# Mutating an antibody Fv against a bacterial PAAR domain-containing protein

Target, a PAAR domain-containing protein: MPGTVLHTGTIASCPHGGILTVVKTTSPRVSVSYMPVAVLTDQGLVAGCAFTLPDGKPQPCVTTRWIAAATRIRVNGQPVLINPVTALCLSAEQIPGGPPIIAASQSRVMGT

Starting Fv, numbered sequentially along each chain: VH: QVQLQQSGPDVVRPGVSVKISCKGSGYTFTNHYMHWVKQSHAKSLEWIGVIRPSKGRTKYNQKFKGKAAITVDKSSSTAYLELARLTSEDSAIYYCASDDYHNGDVYWGQGTSVTVSS VL: DIVLTQSPATLSVTPGDSVSLSCRASQTVYEKVHWYQQKSHESPRLLIKYALIPSSGIPSRFSGSGSGTDFTLSINSVETEDFGMYFCQQNLRTPYTFGAGTKLELK

In silico complex, binder last:
């Protein structure tokens, strides 16, 4: 399976340095590295974004919209999010700031 | 496919003004920001400013305030850069660049050469 | 104004070489850096957006890395069509600014 499965411990940001955190909207059924696996219906929350539109209007990213996920891999009927992911970081007014940046070299299985 | 077609080259005398056009096609004109960029003989690139076509709102590099004026005509999907009171330092290639801020893609016109000669 | 310093100013290589081009910002720009290629007599072409993401249609030999103040454009196995100027640009704060460029040329 190419690509890294996203989970609640995934290190990610918006393209403006805001910290992206994956939050489960349903009870977790499957974990990677002891972290629940992210699915299409889960929410990304962004904090600390300083994005402005080119004319200077502030539009900090606050959430994500996940657009595409793996179609063959599902958890509770929902597609699993796999990096590279198709998504947008959005402001409170739903203005896209750009795609999220997942630490692509950060693929860690928590085995002990 | 986004395309930006700029007006042809201008050779002008000092002290006049010129107006450069940039016609956009292959996208919804009001969904992108339109930037203008100057490239001088030293190959340096300088951002002049930007307009939001849907609102008419502009932002300028302070260096170009009083020199450059950016406008749009939404009905013809055309952006304009007017350069006032030209001097030899204004001789450059001027680019329009369409900024799809929804995904970070930027598309450039072919450039318009302005030559100010005495 | 945020100053972008590109190095080296000129990079002379043989096709097949792998190279790295540096761009350093005078203050953090997070990931708000684009990389452009400009061949002789052409307009700039977007290669890498947001420091890391290749633009559509860009050959896989081009990649970007870095965050904050230090950014790198890498070309794995330079081809003859790659010779030209390379610029970084920050788009975090107006005025947006460009580096002075790195010229990639045949050795």
């Amino acid at each position: 399976m190419p690509g890294t499965v996203l989970h609640t411990g995934t290190i990610a940001s918006c393209p403006h340095g805001g910290i992206l955190t994956v939050v489960k909207t349903t009870s977790p059924r499957v974990s990677v590295s002891y972290m629940p696996v992210a699915v299409l219906t889960d929410q990304g929350l962004v904090a600390g974004c300083a994005f402005t539109l080119p004319d200077g209007k502030p539009q900090p990213c606050v959430t994500t919209r996940w657009i595409a996920a793996a179609t063959r891999i599902r958890v509770n009927g929902q597609p699993v999010l796999i990096n590279p992911v198709t998504a947008l970081c959005l402001s409170a007014e739903q203005i896209p700031g750009g795609p999220p940046i997942i630490a692509a070299s950060q693929s860690r299985v928590m085995g002990t | 496919q986004v395309q930006l077609q700029q007006s042809g080259p201008d050779v002008v005398r000092p002290g006049v003004s010129v107006k450069i056009s940039c016609k956009g096609s292959g996208y919804t004109f009001t969904n992108h920001y339109m930037h203008w960029v100057k490239q001088s003989h030293a190959k340096s690139l300088e951002w002049i400013g930007v307009i939001r076509p849907s609102k008419g709102r502009t932002k300028y590099n302070q260096k170009f305030k009083g020199k450059a004026a950016i406008t749009v005509d939404k009905s013809s999907s055309t952006a304009y850069l007017e350069l006032a009171r030209l001097t030899s330092e204004d001789s450059a290639i001027y680019y329009c660049a369409s900024d799809d801020y929804h995904n970070g893609d930027v598309y450039w016109g072919q450039g318009t050469s302005v030559t100010v000669s005495s | 104004d945020i100053v972008l310093t590109q190095s080296p100013a000129t990079l002379s290589v043989t096709p097949g070489d792998s190279v790295s081009l540096s761009c350093r910002a005078s203050q953090t720009v997070y990931e708000k850096v684009h990389w452009y290629q400009q061949k002789s007599h052409e307009s700039p072409r977007l290669l890498i957006k947001y420091a890391l993401i290749p633009s559509s249609g860009i050959p896989s030999r081009f990649s970007g890395s870095g965050s904050g103040t230090d950014f790198t454009l890498s070309i794995n196995s330079v081809e003859t069509e790659d010779f030209g100027m390379y610029f970084c640009q920050q788009n975090l704060r107006t005025p947006y600014t460009f580096g002075a460029g790195t010229k990639l040329e045949l050795k």

Structures and outcomes are computed rather than measured, with each effect judged by comparing how a structure predictor rates the interfaces.

## VL: Y to I at position 30, E to L at position 31

Mutating VL Y to I at position 30 and E to L at position 31 gives a poorer predicted binder. Originally, VL Y30 rests against target H16, and VL E31 against target I101. The mutant cannot be placed reliably, so its contacts offer no explanation.

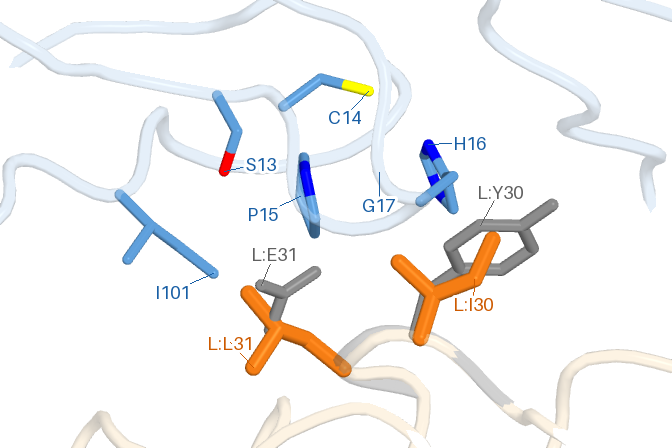
VL Y30 to I and E31 to L, overlaid on the baseline pose near target P15, H16 and I101, with old side chains gray, new ones orange and target residues blue. Each close-up shows one of several predicted models, with close polar atoms joined by dashes; some don't hold up in repeat predictions, and the text doesn't count them.

## VH: Y to F at position 33; VL: Y to H at position 30

VH Y to F at position 33 with VL Y to H at position 30 is a predicted gain and becomes the baseline. Lacking the hydroxyl, VH F33 gives up a hydrogen bond to target D55 but still lies against L53, P54 and D55, while VH R52 gains a salt bridge to that aspartate. VL H30 leaves target H16 for P15 and I101, hydrogen bonding to the P15 backbone. Either mutation could be responsible.

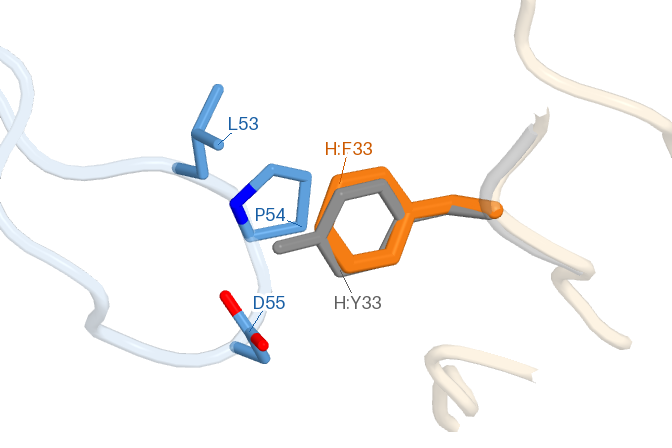
VH Y33 to F beside target L53, P54 and D55, with the old binder overlaid on the new pose.

## VH: F to Y at position 33, R to L at position 52

A predicted loss follows VH F to Y at position 33 plus R to L at position 52. Tyrosine recovers its hydrogen bond to target D55, but leucine cannot replace arginine's salt bridge there. The pose also shifts, taking VL H30 off target P15, so the cause may extend beyond charge.

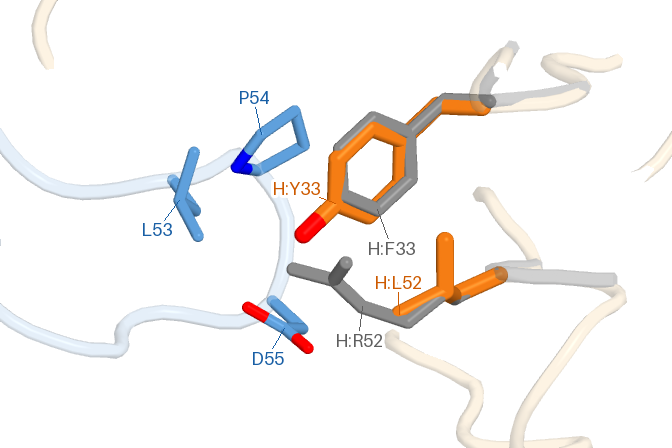
VH F33 to Y and R52 to L near target L53, P54 and D55, with the old binder overlaid on the new pose.

## VH: H to S at position 35, Y to M at position 101

Predicted binding hardly changes with VH H to S at position 35 and Y to M at position 101, and the baseline stays. Serine loses histidine's contact with target P54. Methionine only grazes target L53 and I95, where tyrosine sits firmly. These thinner contacts do not explain the tie.

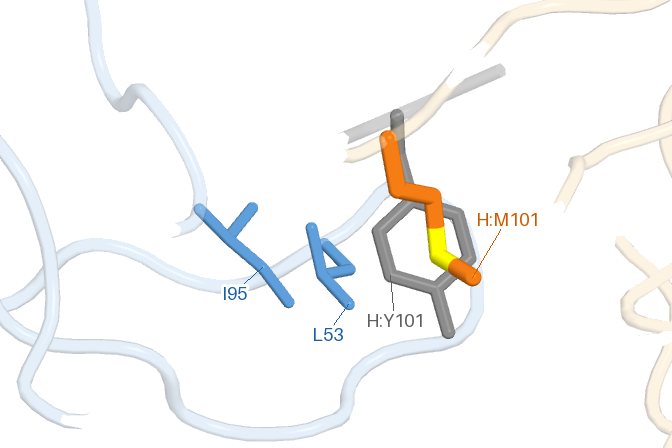
VH Y101 to M beside target L53 and I95.

## VH: D to E at position 99; VL: H to W at position 30

VH D to E at position 99 with VL H to W at position 30 makes a much poorer predicted binder. In the baseline, VH D99 brushes target P54 and VL H30 hydrogen bonds to target P15. Both replacements are larger, so crowding is possible, but there is no dependable pose to check.

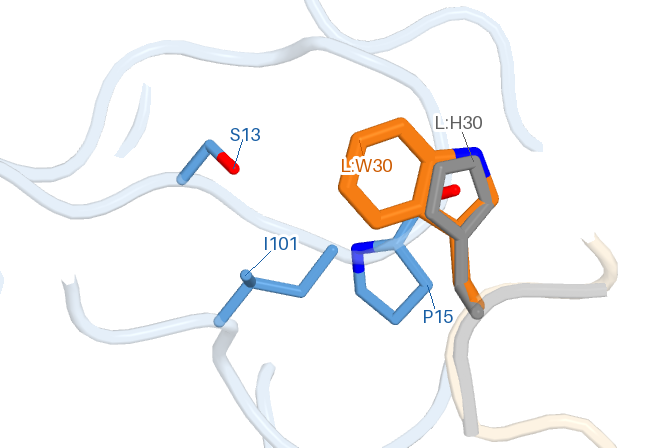
VL H30 to W, overlaid on the baseline pose near target S13, P15 and I101.

## VH: F to H at position 33, R to K at position 57

Changing VH F to H at position 33 and R to K at position 57 brings a large predicted loss. VH F33 normally covers target L53, P54 and D55, and VH R57 forms a salt bridge with that aspartate. A polar imidazole may suit the leucine and proline less well, though the mutant's placement is uncertain.

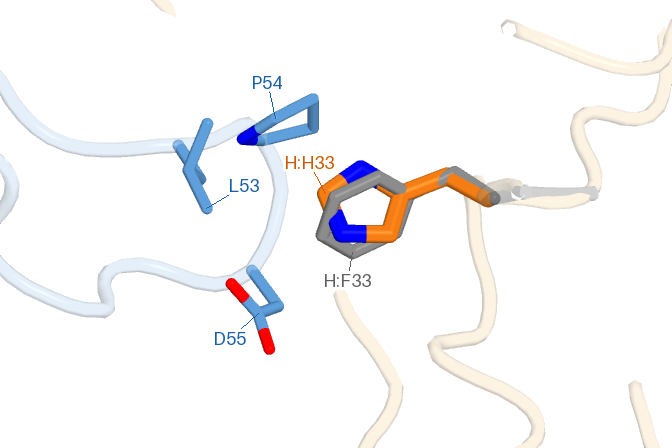
VH F33 to H, overlaid on the baseline pose near target L53, P54 and D55.

## VH: V to P at position 50; VL: Y to Q at position 50

The mutant with VH V to P and VL Y to Q, each at position 50, is a poorer predicted binder. Proline keeps valine's contact with target P54. Glutamine merely skims target P15, whereas tyrosine lies across target L88, G98 and P99. Losing that broad ring plausibly matters, although proline could also strain the VH backbone.

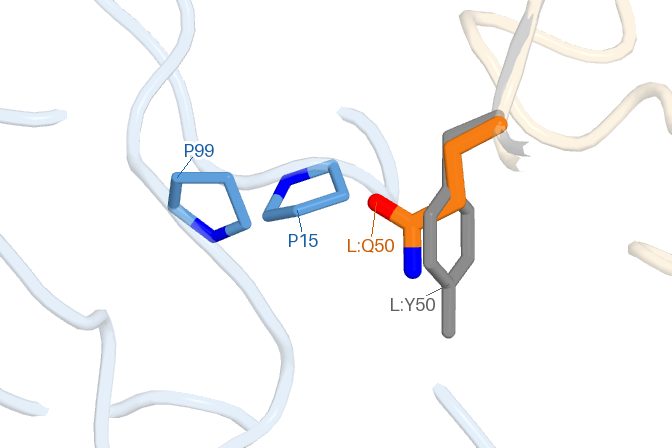
VL Y50 to Q near target P15 and P99, with the old binder overlaid on the new pose.

## VH: H to R at position 102, N to Y at position 103

VH H to R at position 102 and N to Y at position 103 yield a better predicted binder, and both carry forward. The old residues reach target P96 only lightly. Both new ones settle against it, and VH Y103 extends to target L88. VL E31 also gains a backbone hydrogen bond with target P15. Fuller coverage of nonpolar surface probably helps, though the credit belongs to the pair.

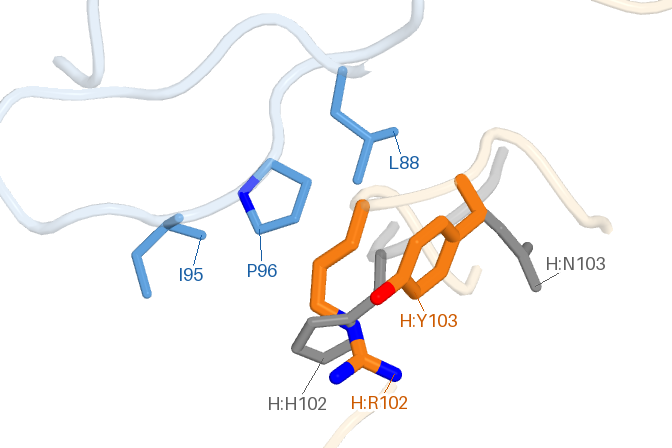
VH H102 to R and N103 to Y near target L88, I95 and P96, with the old binder overlaid on the new pose.

## VH: R to L at position 102; VL: Y to G at position 50

Combining VH R to L at position 102 with VL Y to G at position 50 causes a large predicted loss. Leucine meets target I95 instead of P96, and glycine has no side chain to replace tyrosine against target P15, G98 and P99. VH Y103 and VL K32 lose contacts too, suggesting a wider loosening.

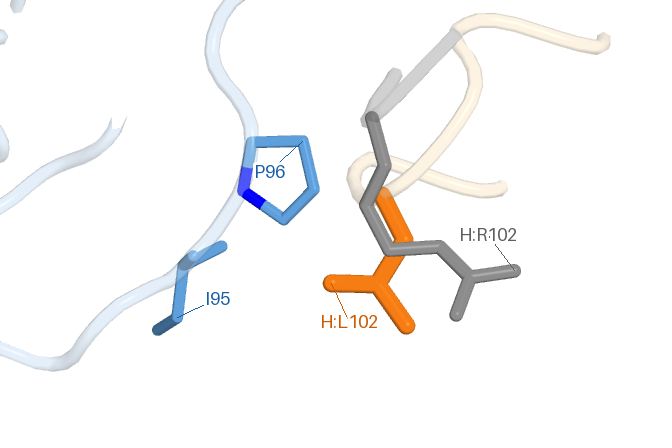
VH R102 to L beside target I95 and P96.

## VH: R to K at position 57

Alone, VH R to K at position 57 is about neutral for predicted binding and is not kept. Lysine stays against target D55, trading the salt bridge for a hydrogen bond to its backbone. That casts suspicion on VH H33 in the earlier pairing, although the baseline has since changed.

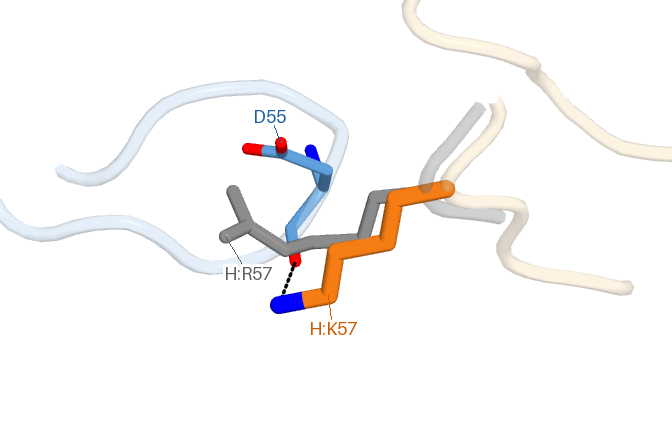
VH R57 to K beside target D55.

## VH: R to F at position 52

VH R to F at position 52 leaves predicted binding level, so arginine stays. Phenylalanine gives up the salt bridge to target D55 but also removes a positive charge near target K57. These effects may offset each other, though VH R57 now approaches that lysine.

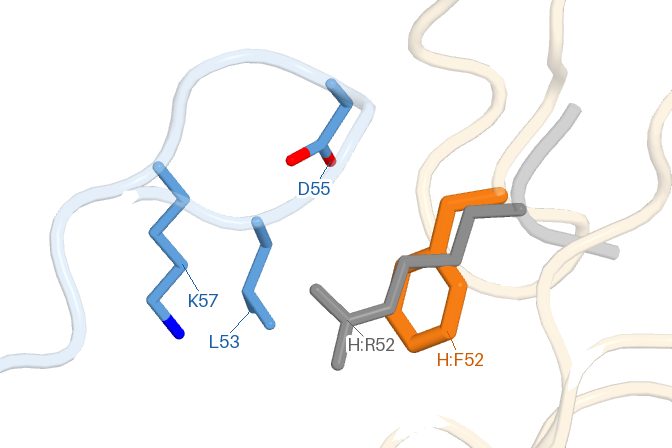
VH R52 to F near target L53, D55 and K57.

## VH: R to K at position 52, D to A at position 99

With VH R to K at position 52 and D to A at position 99, the mutant is a far poorer predicted binder. No trustworthy pose emerges. Because the VH R52 salt bridge to target D55 appears dispensable, VH D99 is the likelier source of the loss. It scarcely reaches target P54, so its role may be to support its own loop.

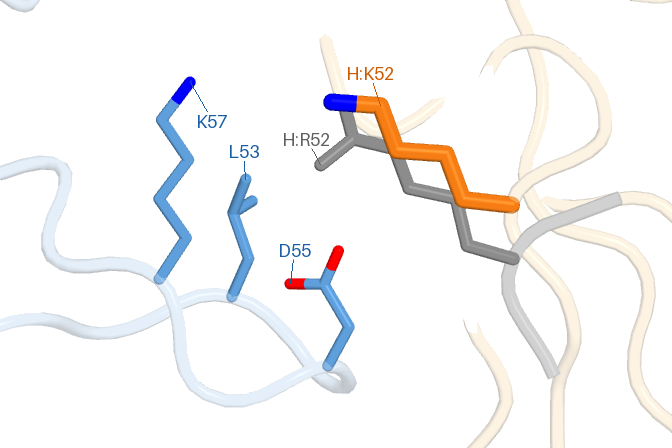
VH R52 to K near target L53, D55 and K57.

## VH: R to Y at position 102

VH R to Y at position 102 produces a large predicted loss by itself. Both side chains contact target P96, and VL E31 slips away from target P15, which hardly accounts for so large an effect. Arginine's flexibility or charge may matter here.

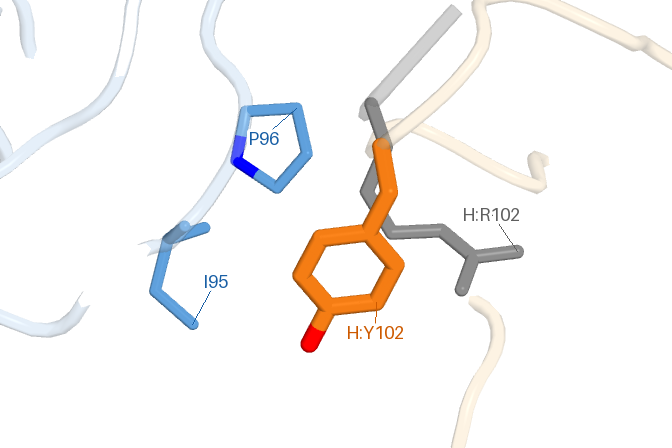
VH R102 to Y beside target I95 and P96.

## VH: Y to F at position 101, R to S at position 102

Pairing VH Y to F at position 101 with R to S at position 102 gives a poorer predicted binder. Phenylalanine keeps target L53 but exchanges I95 for F51 and P54, while serine still meets target P96. Removing arginine is a reasonable suspect, since every mutant that replaces it fares worse.

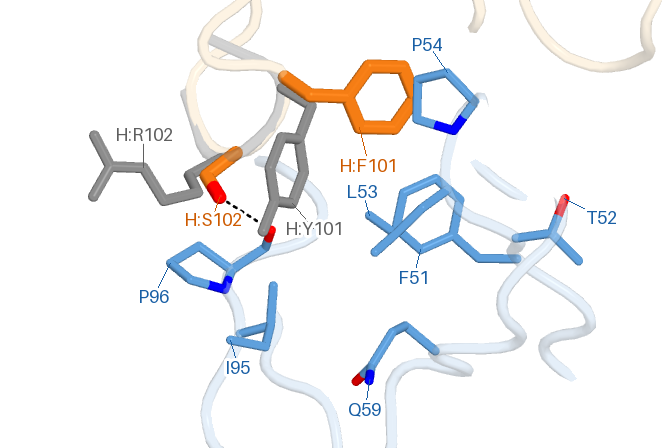
VH Y101 to F and R102 to S near target F51, L53, P54, I95 and P96.

## VL: E to H at position 31

VL E to H at position 31 is a predicted gain and joins the baseline. Histidine retains the backbone hydrogen bond to target P15 and the contacts with P15 and I101, while VL L92 loses target H16. No new contact explains the gain, but a mostly neutral ring may suit this nonpolar patch better than a carboxylate.

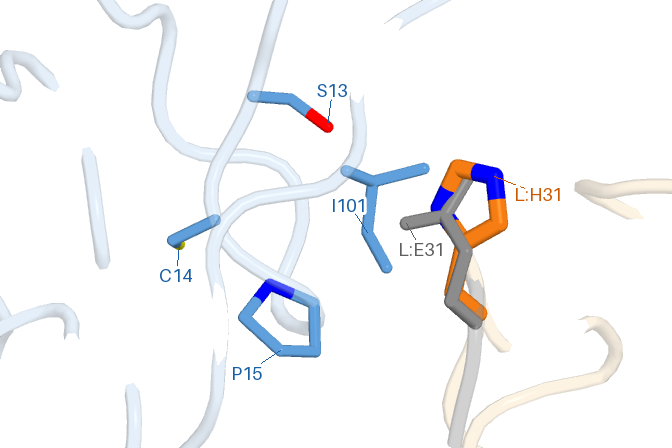
VL E31 to H near target S13, C14, P15 and I101.

## The resulting design and what the target wants

The best design overall: VH: QVQLQQSGPDVVRPGVSVKISCKGSGYTFTNHFMHWVKQSHAKSLEWIGVIRPSKGRTKYNQKFKGKAAITVDKSSSTAYLELARLTSEDSAIYYCASDDYRYGDVYWGQGTSVTVSS VL: DIVLTQSPATLSVTPGDSVSLSCRASQTVHHKVHWYQQKSHESPRLLIKYALIPSSGIPSRFSGSGSGTDFTLSINSVETEDFGMYFCQQNLRTPYTFGAGTKLELK

It carries VH F33, R102 and Y103 with VL H30 and H31. It is a far better predicted binder than the start, with moderate confidence in the modelled interface.

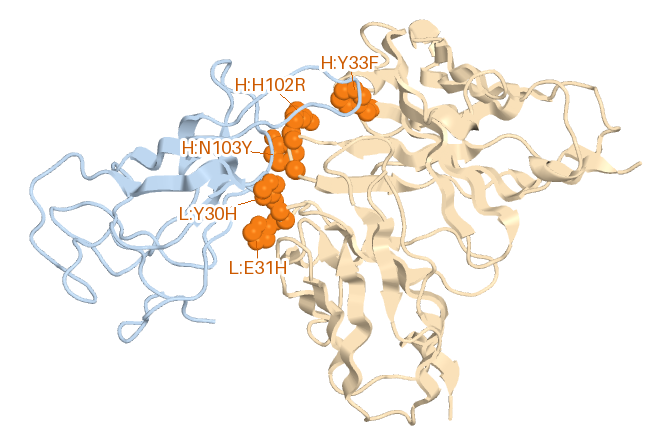
The whole final complex, with the target pale blue, the binder pale orange and mutated side chains as orange spheres.

Around target L53, P54 and D55, the predictions favor a nonpolar ring at VH 33, with VH R52 and R57 pairing with the aspartate. Either salt bridge alone appears expendable. Across target L88, I95 and P96, they favor arginine at VH 102 between tyrosines at 101 and 103. Near target P15, H16 and I101, they favor histidines at VL 30 and 31, with VL Y50 covering target G98 and P99.

Single mutations support VH R102 and VL H31 most directly. Paired mutations argue, less firmly, against replacing VH D99, removing the ring at VL 50, or placing histidine at VH 33 or isoleucine or tryptophan at VL 30.